Interviewer: The target is an Hpt domain-containing protein from Spirochaetia: MVPRALPSSSSMKVEISKDLEDLIPGYLDGIRKTVNDYKDFLSRDDWENLRVHGHRMKGSGGGYGFHFLTEKGKQIEDAAKEKDGDSIKAAITELDEYLGTLEIEFVDSEDW

The starting nanobody is: QVQLVESGGGVVQPGRSLRLSCAASGFTFGVSISGWYRQAPGKQRELVASIFDGDDLPYYADSVKGRFTISRDNSKNTMYLQMNSLKPEDTAVYYCAKFVLSRPRNVKAVWGQGTQVTVSS

Structure prediction before any mutation:
Amino acid sequence: MVPRALPSSSSMKVEISKDLEDLIPGYLDGIRKTVNDYKDFLSRDDWENLRVHGHRMKGSGGGYGFHFLTEKGKQIEDAAKEKDGDSIKAAITELDEYLGTLEIEFVDSEDW
Amino acid sequence: QVQLVESGGGVVQPGRSLRLSCAASGFTFGVSISGWYRQAPGKQRELVASIFDGDDLPYYADSVKGRFTISRDNSKNTMYLQMNSLKPEDTAVYYCAKFVLSRPRNVKAVWGQGTQVTVSS
Repeated sequence: MVPRALPSSSSMKVEISKDLEDLIPGYLDGIRKTVNDYKDFLSRDDWENLRVHGHRMKGSGGGYGFHFLTEKGKQIEDAAKEKDGDSIKAAITELDEYLGTLEIEFVDSEDW
Repeated sequence: QVQLVESGGGVVQPGRSLRLSCAASGFTFGVSISGWYRQAPGKQRELVASIFDGDDLPYYADSVKGRFTISRDNSKNTMYLQMNSLKPEDTAVYYCAKFVLSRPRNVKAVWGQGTQVTVSS
């Protein structure tokens, strides 16, 4: 069986500024909870909460440097507006895989 | 450039409340993440709470969940930490920090000078 998804914007390794190192475990714990919440919202056709939490993931992902989270947050937000449950289910599956295989390298920040 | 000044620390009895303030002066361009850290004598500094400026998504350390609340008042450029049900274990110097994110991996960290919180009977 060939893997069903080929992540186009994700990688095994994500580089994050050392200045954010203390924040990352808490952020990722929150993201894992959010992904579980997506499953619950989808099971209840709660399109508004899917939209709201997708929007939040899109914004915070970029801020912390997790561009894959931005991409999936946008996908979930847009799919919720269209009530496209299949697209949301696919995003949830990809999020679970990403979080299970994520490797973070903390690097020095560049000056402005 | 931005500067941070904490206030609101003090000595209180267990079970009481304090509210810390972190006033920011100056301005920045870009998105920021704000946080409260604490350092008890002989221990490493630890993150207590943080909030993403663009999405208002708070995080709390397990030791303070349900007791502490982080918030912001953008009109005053001030961040707060409401500390309820204080315990002796909360005794520490509390620092606020702001992490300004300009673009990919460009992070500037700004720290306050700290405010002492002492919880004792």

What is the site like?

Designer: It is largely helical. Target Leu20, Leu23, Tyr27 and Tyr64 offer nonpolar surface, glycines leave backbone accessible, and an acidic tail ends in Trp112. The starting nanobody has no reliable pose. All structures and binding effects here are predictions, not experimental findings. Numbering runs sequentially along each chain, and mutations are always in the binder.

Interviewer: Would Asp55→Ser with Val107→Ile strengthen the grip?

Designer: No, the predicted grip weakens. CDR2 loses a charge and CDR3 gains a methyl group, but neither version settles into a pose that could explain why.

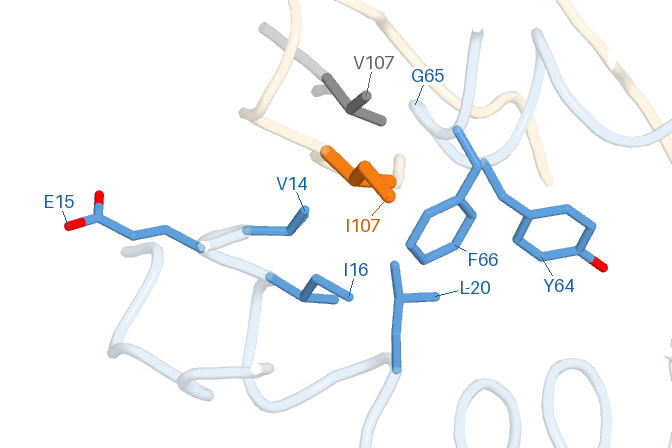
Val107→Ile near target Ile16, Leu20 and Tyr64, with the parent overlaid on the new pose, the old side chain gray, the new orange and the target blue. Only one of the repeated predictions is pictured each time, with dashes for its possible hydrogen bonds; the discussion ignores those that don't recur across predictions.

Interviewer: Does Tyr59→Val with Val107→Leu retain, exceed or fall short of the parent's binding?

Designer: It is predicted to fall short. CDR2 gives up an aromatic ring and the CDR3 side chain lengthens, with no dependable contacts to interpret.

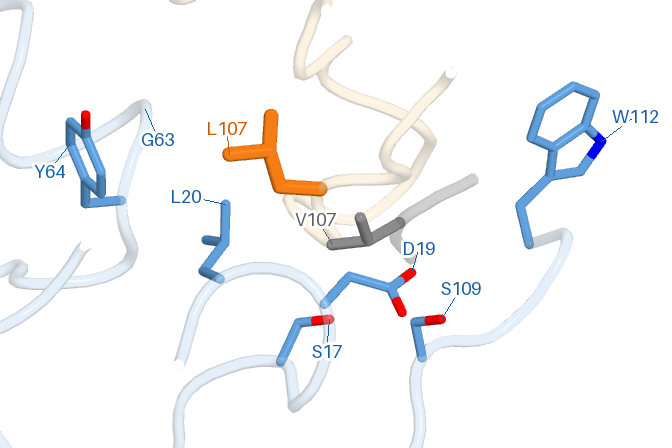
Val107→Leu near target Ser17, Leu20 and Trp112.

Interviewer: Tell me plainly whether Phe29→Trp, Tyr59→Leu and Phe99→His help or harm.

Designer: Neither, really, by prediction. One aromatic changes in each CDR, the placement remains uncertain, and the parent stays.

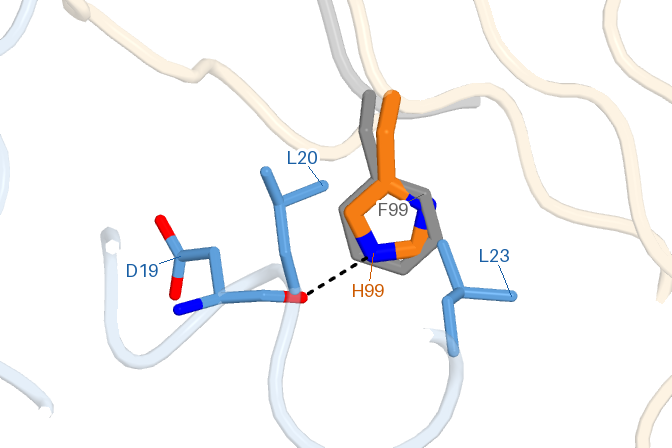
Phe99→His near target Asp19, Leu20 and Leu23.

Interviewer: Is Phe99→Lys with Arg105→Ser harmful or helpful?

Designer: Harmful, as modelled. CDR3 loses a ring and has a positive charge relocated, though without a trustworthy pose the cause is unclear.

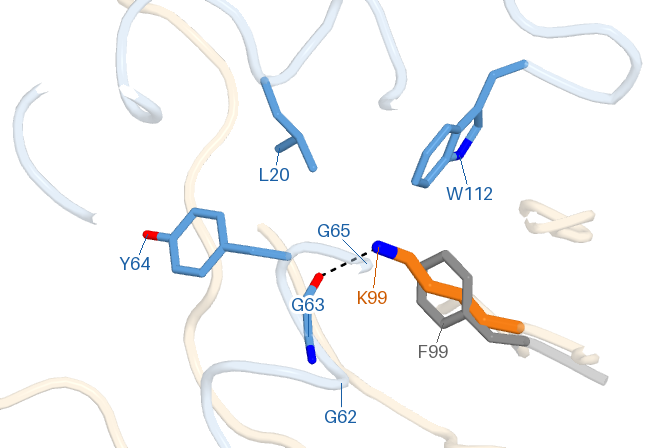
Phe99→Lys near target Leu20, Tyr64 and Trp112, with the parent overlaid on the new pose.

Interviewer: Would Tyr59→Gln with Ala109→Thr tighten the hold?

Designer: Yes, predicted binding strengthens greatly, and this becomes the parent. A defined pose appears: Gln59 in CDR2 rests against target Gly26 and Tyr27, while Thr109 in CDR3 hydrogen-bonds to target Asp19. Flexible glutamine may fit the helix better, and threonine supplies a hydroxyl that alanine lacks, but their effects aren't separated.

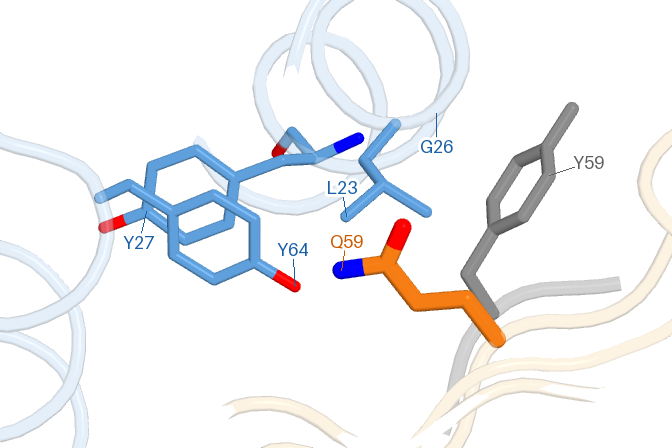
Tyr59→Gln near target Gly26 and Tyr27.

Interviewer: How does Asp55→Ser with Gln59→Tyr measure up to that parent?

Designer: Its computed binding falls short. Ser55 only grazes target Arg56, which Asp55 lay against, and Tyr59 keeps target Gly26 but loses Tyr27. The pose also shifts, taking binder Phe52 off target Gly59 and Gly63. New contacts, including a salt bridge from binder Arg105 to target Glu110, apparently don't compensate.

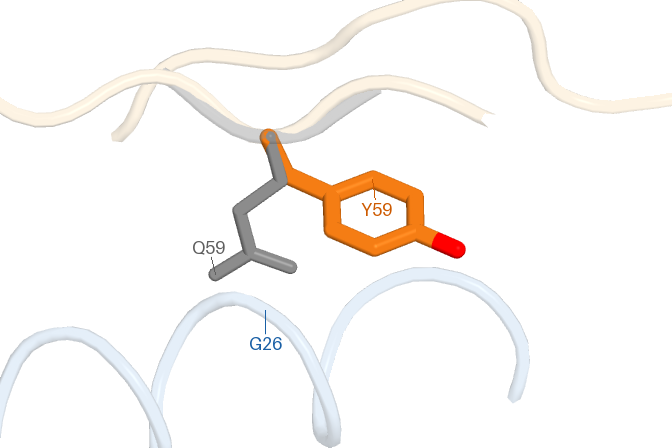
Gln59→Tyr near target Gly26, with the parent overlaid on the new pose.

Interviewer: Plainly, do Phe52→Asn and Leu101→Tyr help or harm?

Designer: They harm predicted binding severely, and the pose becomes uncertain. Phe52 in CDR2 covers target Gly59, Ser60 and Gly63 in the parent, while Leu101 in CDR3 brushes target Leu20 and Gly63. Small, polar asparagine probably can't replace a ring on that shallow surface, though the bulkier tyrosine may contribute.

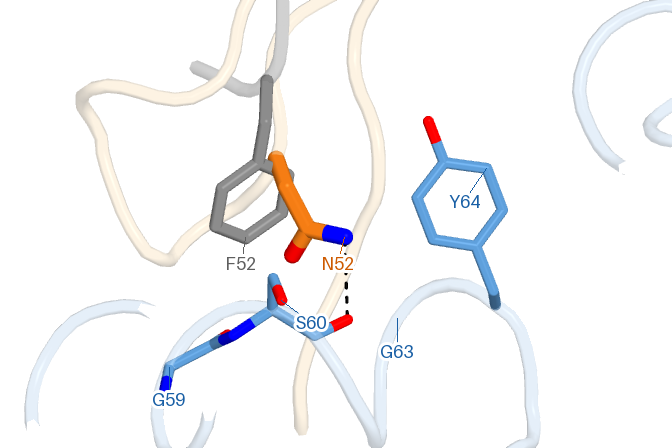
Phe52→Asn near target Gly59, Ser60, Gly63 and Tyr64.

Interviewer: Is Pro104→Ser with Arg105→Tyr helpful or harmful to the complex?

Designer: Neither; the prediction is roughly neutral, so the parent stays. Position 104 in CDR3 has no lasting contact either way. Tyr105 gives up arginine's salt bridge to target Glu15 and backbone hydrogen bonds to target Ser109 and Glu110. The contacts don't explain why that costs so little.

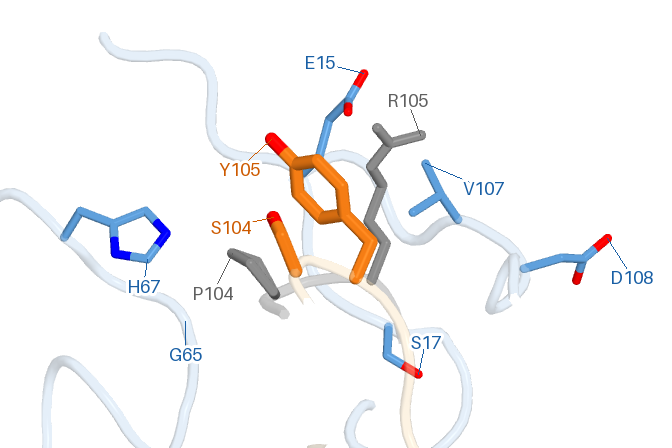
Arg105→Tyr and Pro104→Ser near target Glu15, Ser17 and Gly65.

Interviewer: Would Phe99→Arg, Leu101→Pro and Val107→Leu strengthen binding?

Designer: No, it is expected to weaken. Arg99 keeps phenylalanine's contact with target Leu20 and Leu23 and adds a salt bridge to target Asp22. Pro101 loses leucine's light contacts, and Leu107 trades target Ser17, Asp19 and Ser109 for Trp112. A charge beside leucines may be costly, or proline may constrain CDR3 awkwardly.

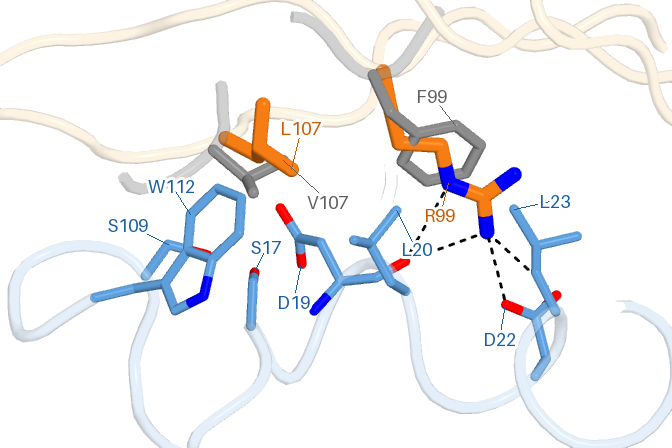
Val107→Leu and Phe99→Arg near target Leu20, Asp22, Leu23 and Trp112.

Interviewer: Does a variant with Phe52→Tyr, Gln59→Tyr and Pro104→Ala match, exceed or trail the parent?

Designer: It trails far behind in predicted binding, with no reliable pose. Two CDR2 residues that touch target helices change together, and removing proline may loosen CDR3. No single mutation can be blamed.

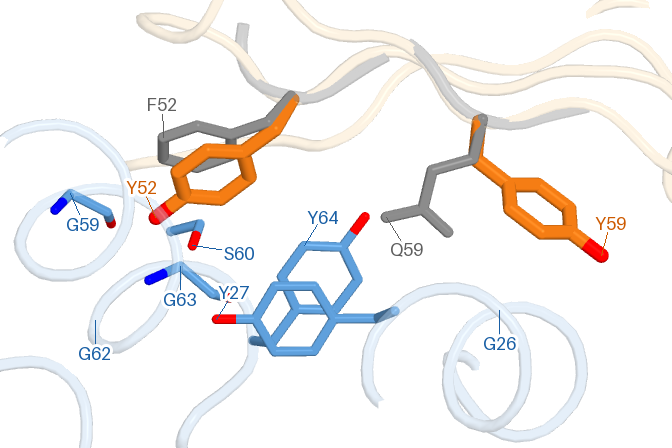
Gln59→Tyr and Phe52→Tyr near target Gly26, Tyr27 and Gly63, with the variant overlaid on the parent's pose.

Interviewer: Tell me whether Phe52→Lys with Leu101→His helps or harms.

Designer: It does great harm in the model, and again no clear pose remains. Both hydrophobic side chains near target Gly63 turn polar or charged. That suggests this patch prefers nonpolar partners, although the two positions again change together.

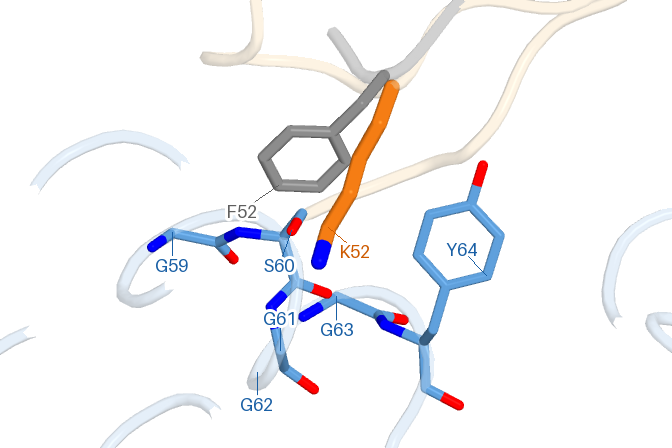
Phe52→Lys near target Gly59 through Tyr64, with the variant overlaid on the parent's pose.

Interviewer: Are Asp55→Ser, Leu57→Tyr and Ser102→Arg harmful or helpful?

Designer: Very helpful to predicted binding, and all three carry forward. Asp55 and Leu57 in CDR2 both lean on target Arg56 beforehand. Now Ser55 has no regular partner, while Tyr57 lies along target Gly30 and Lys33 and hydrogen-bonds to Asp37. Arg102 in CDR3 reaches target Trp112, where serine had no steady contact.

Tyrosine pairs a flat ring with a hydroxyl, and arginine often sits well against tryptophan, so either could contribute. CDR1 also engages target Gly63 and Tyr64. Ser55 appears in two losing rounds as well, so its role is unclear.

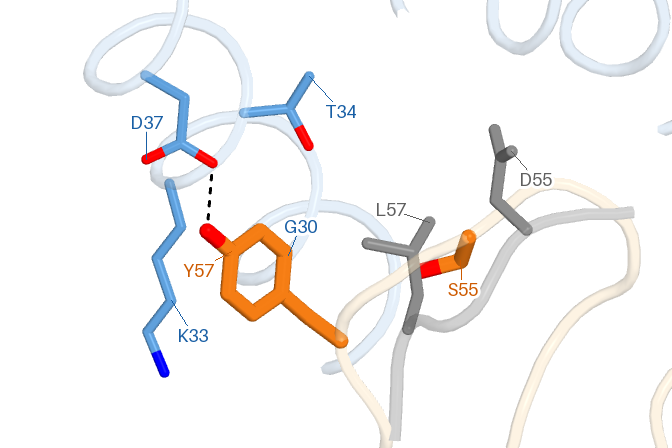
Leu57→Tyr and Asp55→Ser with target Gly30, Lys33 and Asp37, the parent overlaid on the new pose.

Interviewer: Does Ser32→Pro with Val100→Tyr retain, exceed or fall short of this parent's binding?

Designer: It falls short, as computed. Ser32 in CDR1 makes a backbone hydrogen bond to target Tyr64; proline, lacking an amide hydrogen, merely skims that residue. Tyr100 in CDR3 touches target Trp112 less than valine does, despite its size. Either loss could matter.

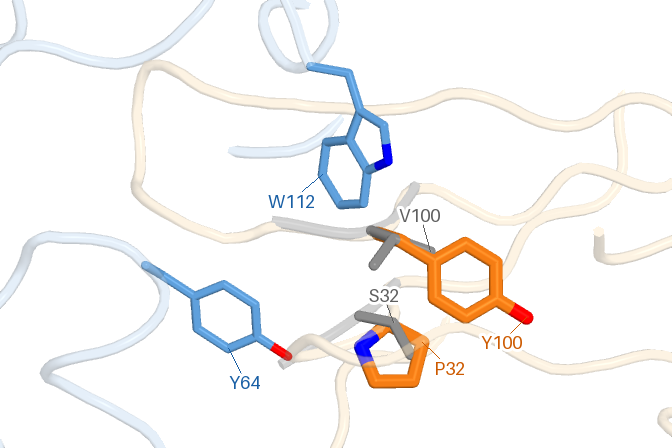
Ser32→Pro and Val100→Tyr near target Tyr64 and Trp112.

Interviewer: Put plainly, does Asp53→Leu with Arg105→His help or harm?

Designer: It harms modelled binding greatly. His105 keeps the backbone bonds but loses arginine's salt bridges to target Glu15 and Glu110, and binder Arg103 loses its bridge to that Glu110 too. Leu53 in CDR2 preserves the backbone bond to target Tyr64. Lost charge pairing is plausible, yet an earlier parent tolerates Tyr105 alongside Ser104, so Leu53 may share or carry the blame.

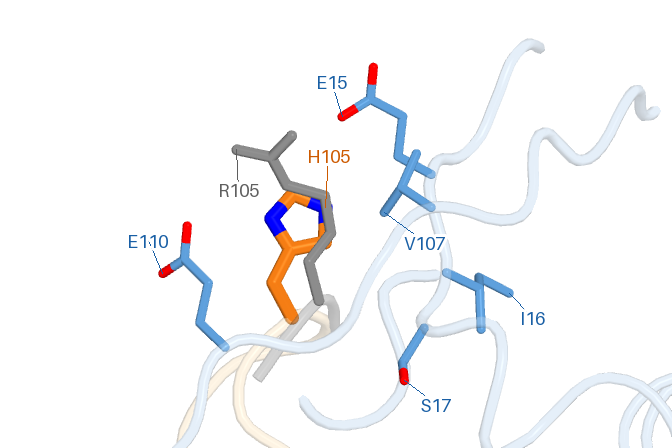
Arg105→His near target Glu15, Val107 and Glu110.

Interviewer: Are Val31→Pro, Phe52→Tyr and Lys108→Asn helpful or harmful?

Designer: Very harmful, by prediction. Val31 in CDR1 sits against target Gly63 and Tyr64, whereas proline hardly reaches the former. Tyr52 leaves target Leu23 and Ile24 for Ser60, and Asn108 in CDR3 loses lysine's contact with target Trp112. Binder Asp53 also loses its bond to target Tyr64, so a disturbed fit there may be responsible.

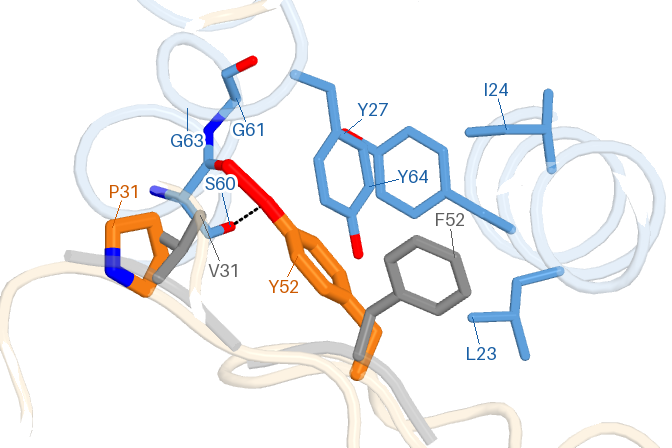
Phe52→Tyr and Val31→Pro near target Tyr27, Ser60, Gly63 and Tyr64.

Interviewer: Would Phe52→Tyr with Lys108→Arg strengthen the grip?

Designer: Yes, predicted binding strengthens, and both are kept. Tyr52 retains target Leu23 and Tyr27, exchanges Ile24 and Tyr64 for Gly26, and hydrogen-bonds to the backbone of that Leu23. Arg108 lets go of target Trp112. The new hydroxyl is a tempting explanation, but it isn't isolated, and Tyr52 also appears in two heavy losses, so any benefit seems to depend on context.

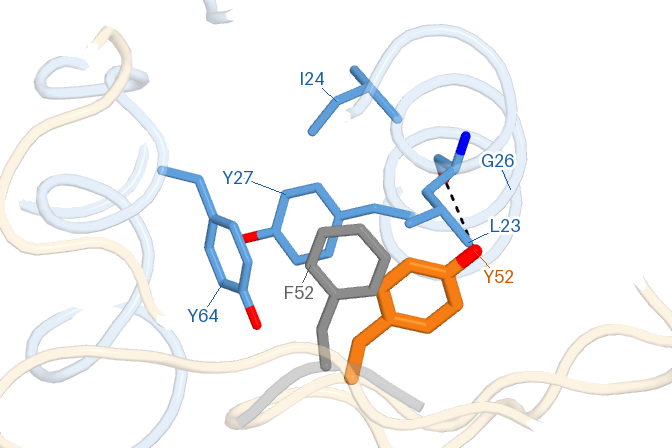
Phe52→Tyr near target Leu23, Gly26 and Tyr27.

Interviewer: Which design is best overall?

Designer: The one carrying Phe52→Tyr, Asp55→Ser, Leu57→Tyr, Tyr59→Gln, Ser102→Arg, Lys108→Arg and Ala109→Thr. It has a confidently modelled interface and far better predicted binding than the start: QVQLVESGGGVVQPGRSLRLSCAASGFTFGVSISGWYRQAPGKQRELVASIYDGSDYPQYADSVKGRFTISRDNSKNTMYLQMNSLKPEDTAVYYCAKFVLRRPRNVRTVWGQGTQVTVSS

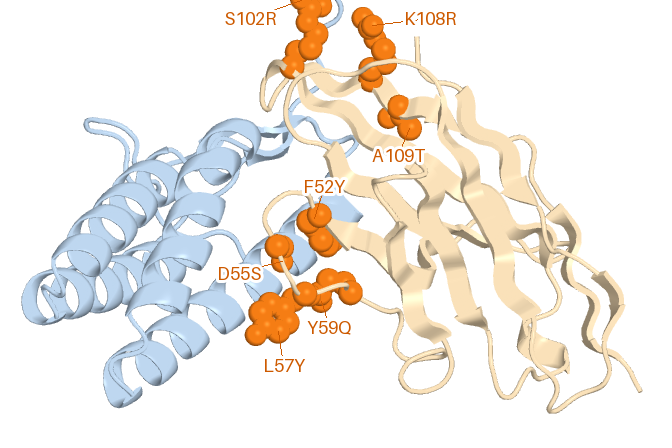
The whole final complex, with the target pale blue, the binder pale orange and side chains that differ from the start as orange spheres.

Interviewer: What does this target want from a binder?

Designer: Mutations always come in groups here, so individual preferences are inferences. Along the target helix from Leu23 to Asp37, the predictions favor side chains that both pack and hydrogen-bond: binder Tyr52, Tyr57 and Gln59. Over target Leu20 and Leu23, they favor nonpolar cover from binder Ile33, Leu47, Phe99, Leu101 and Val107. Target Tyr64 is held by binder Val31 and the backbones of Ser32 and Asp53. Elsewhere, binder Asp56 pairs with target Arg56, binder Arg105 with target Glu15 and Glu110, and binder Arg102 rests on target Trp112.

The predictions disfavor combinations that put proline at binder positions 31, 32 or 101, remove the ring at 52, place a positive charge at 99, restore tyrosine at 59, or pair Leu53 with His105.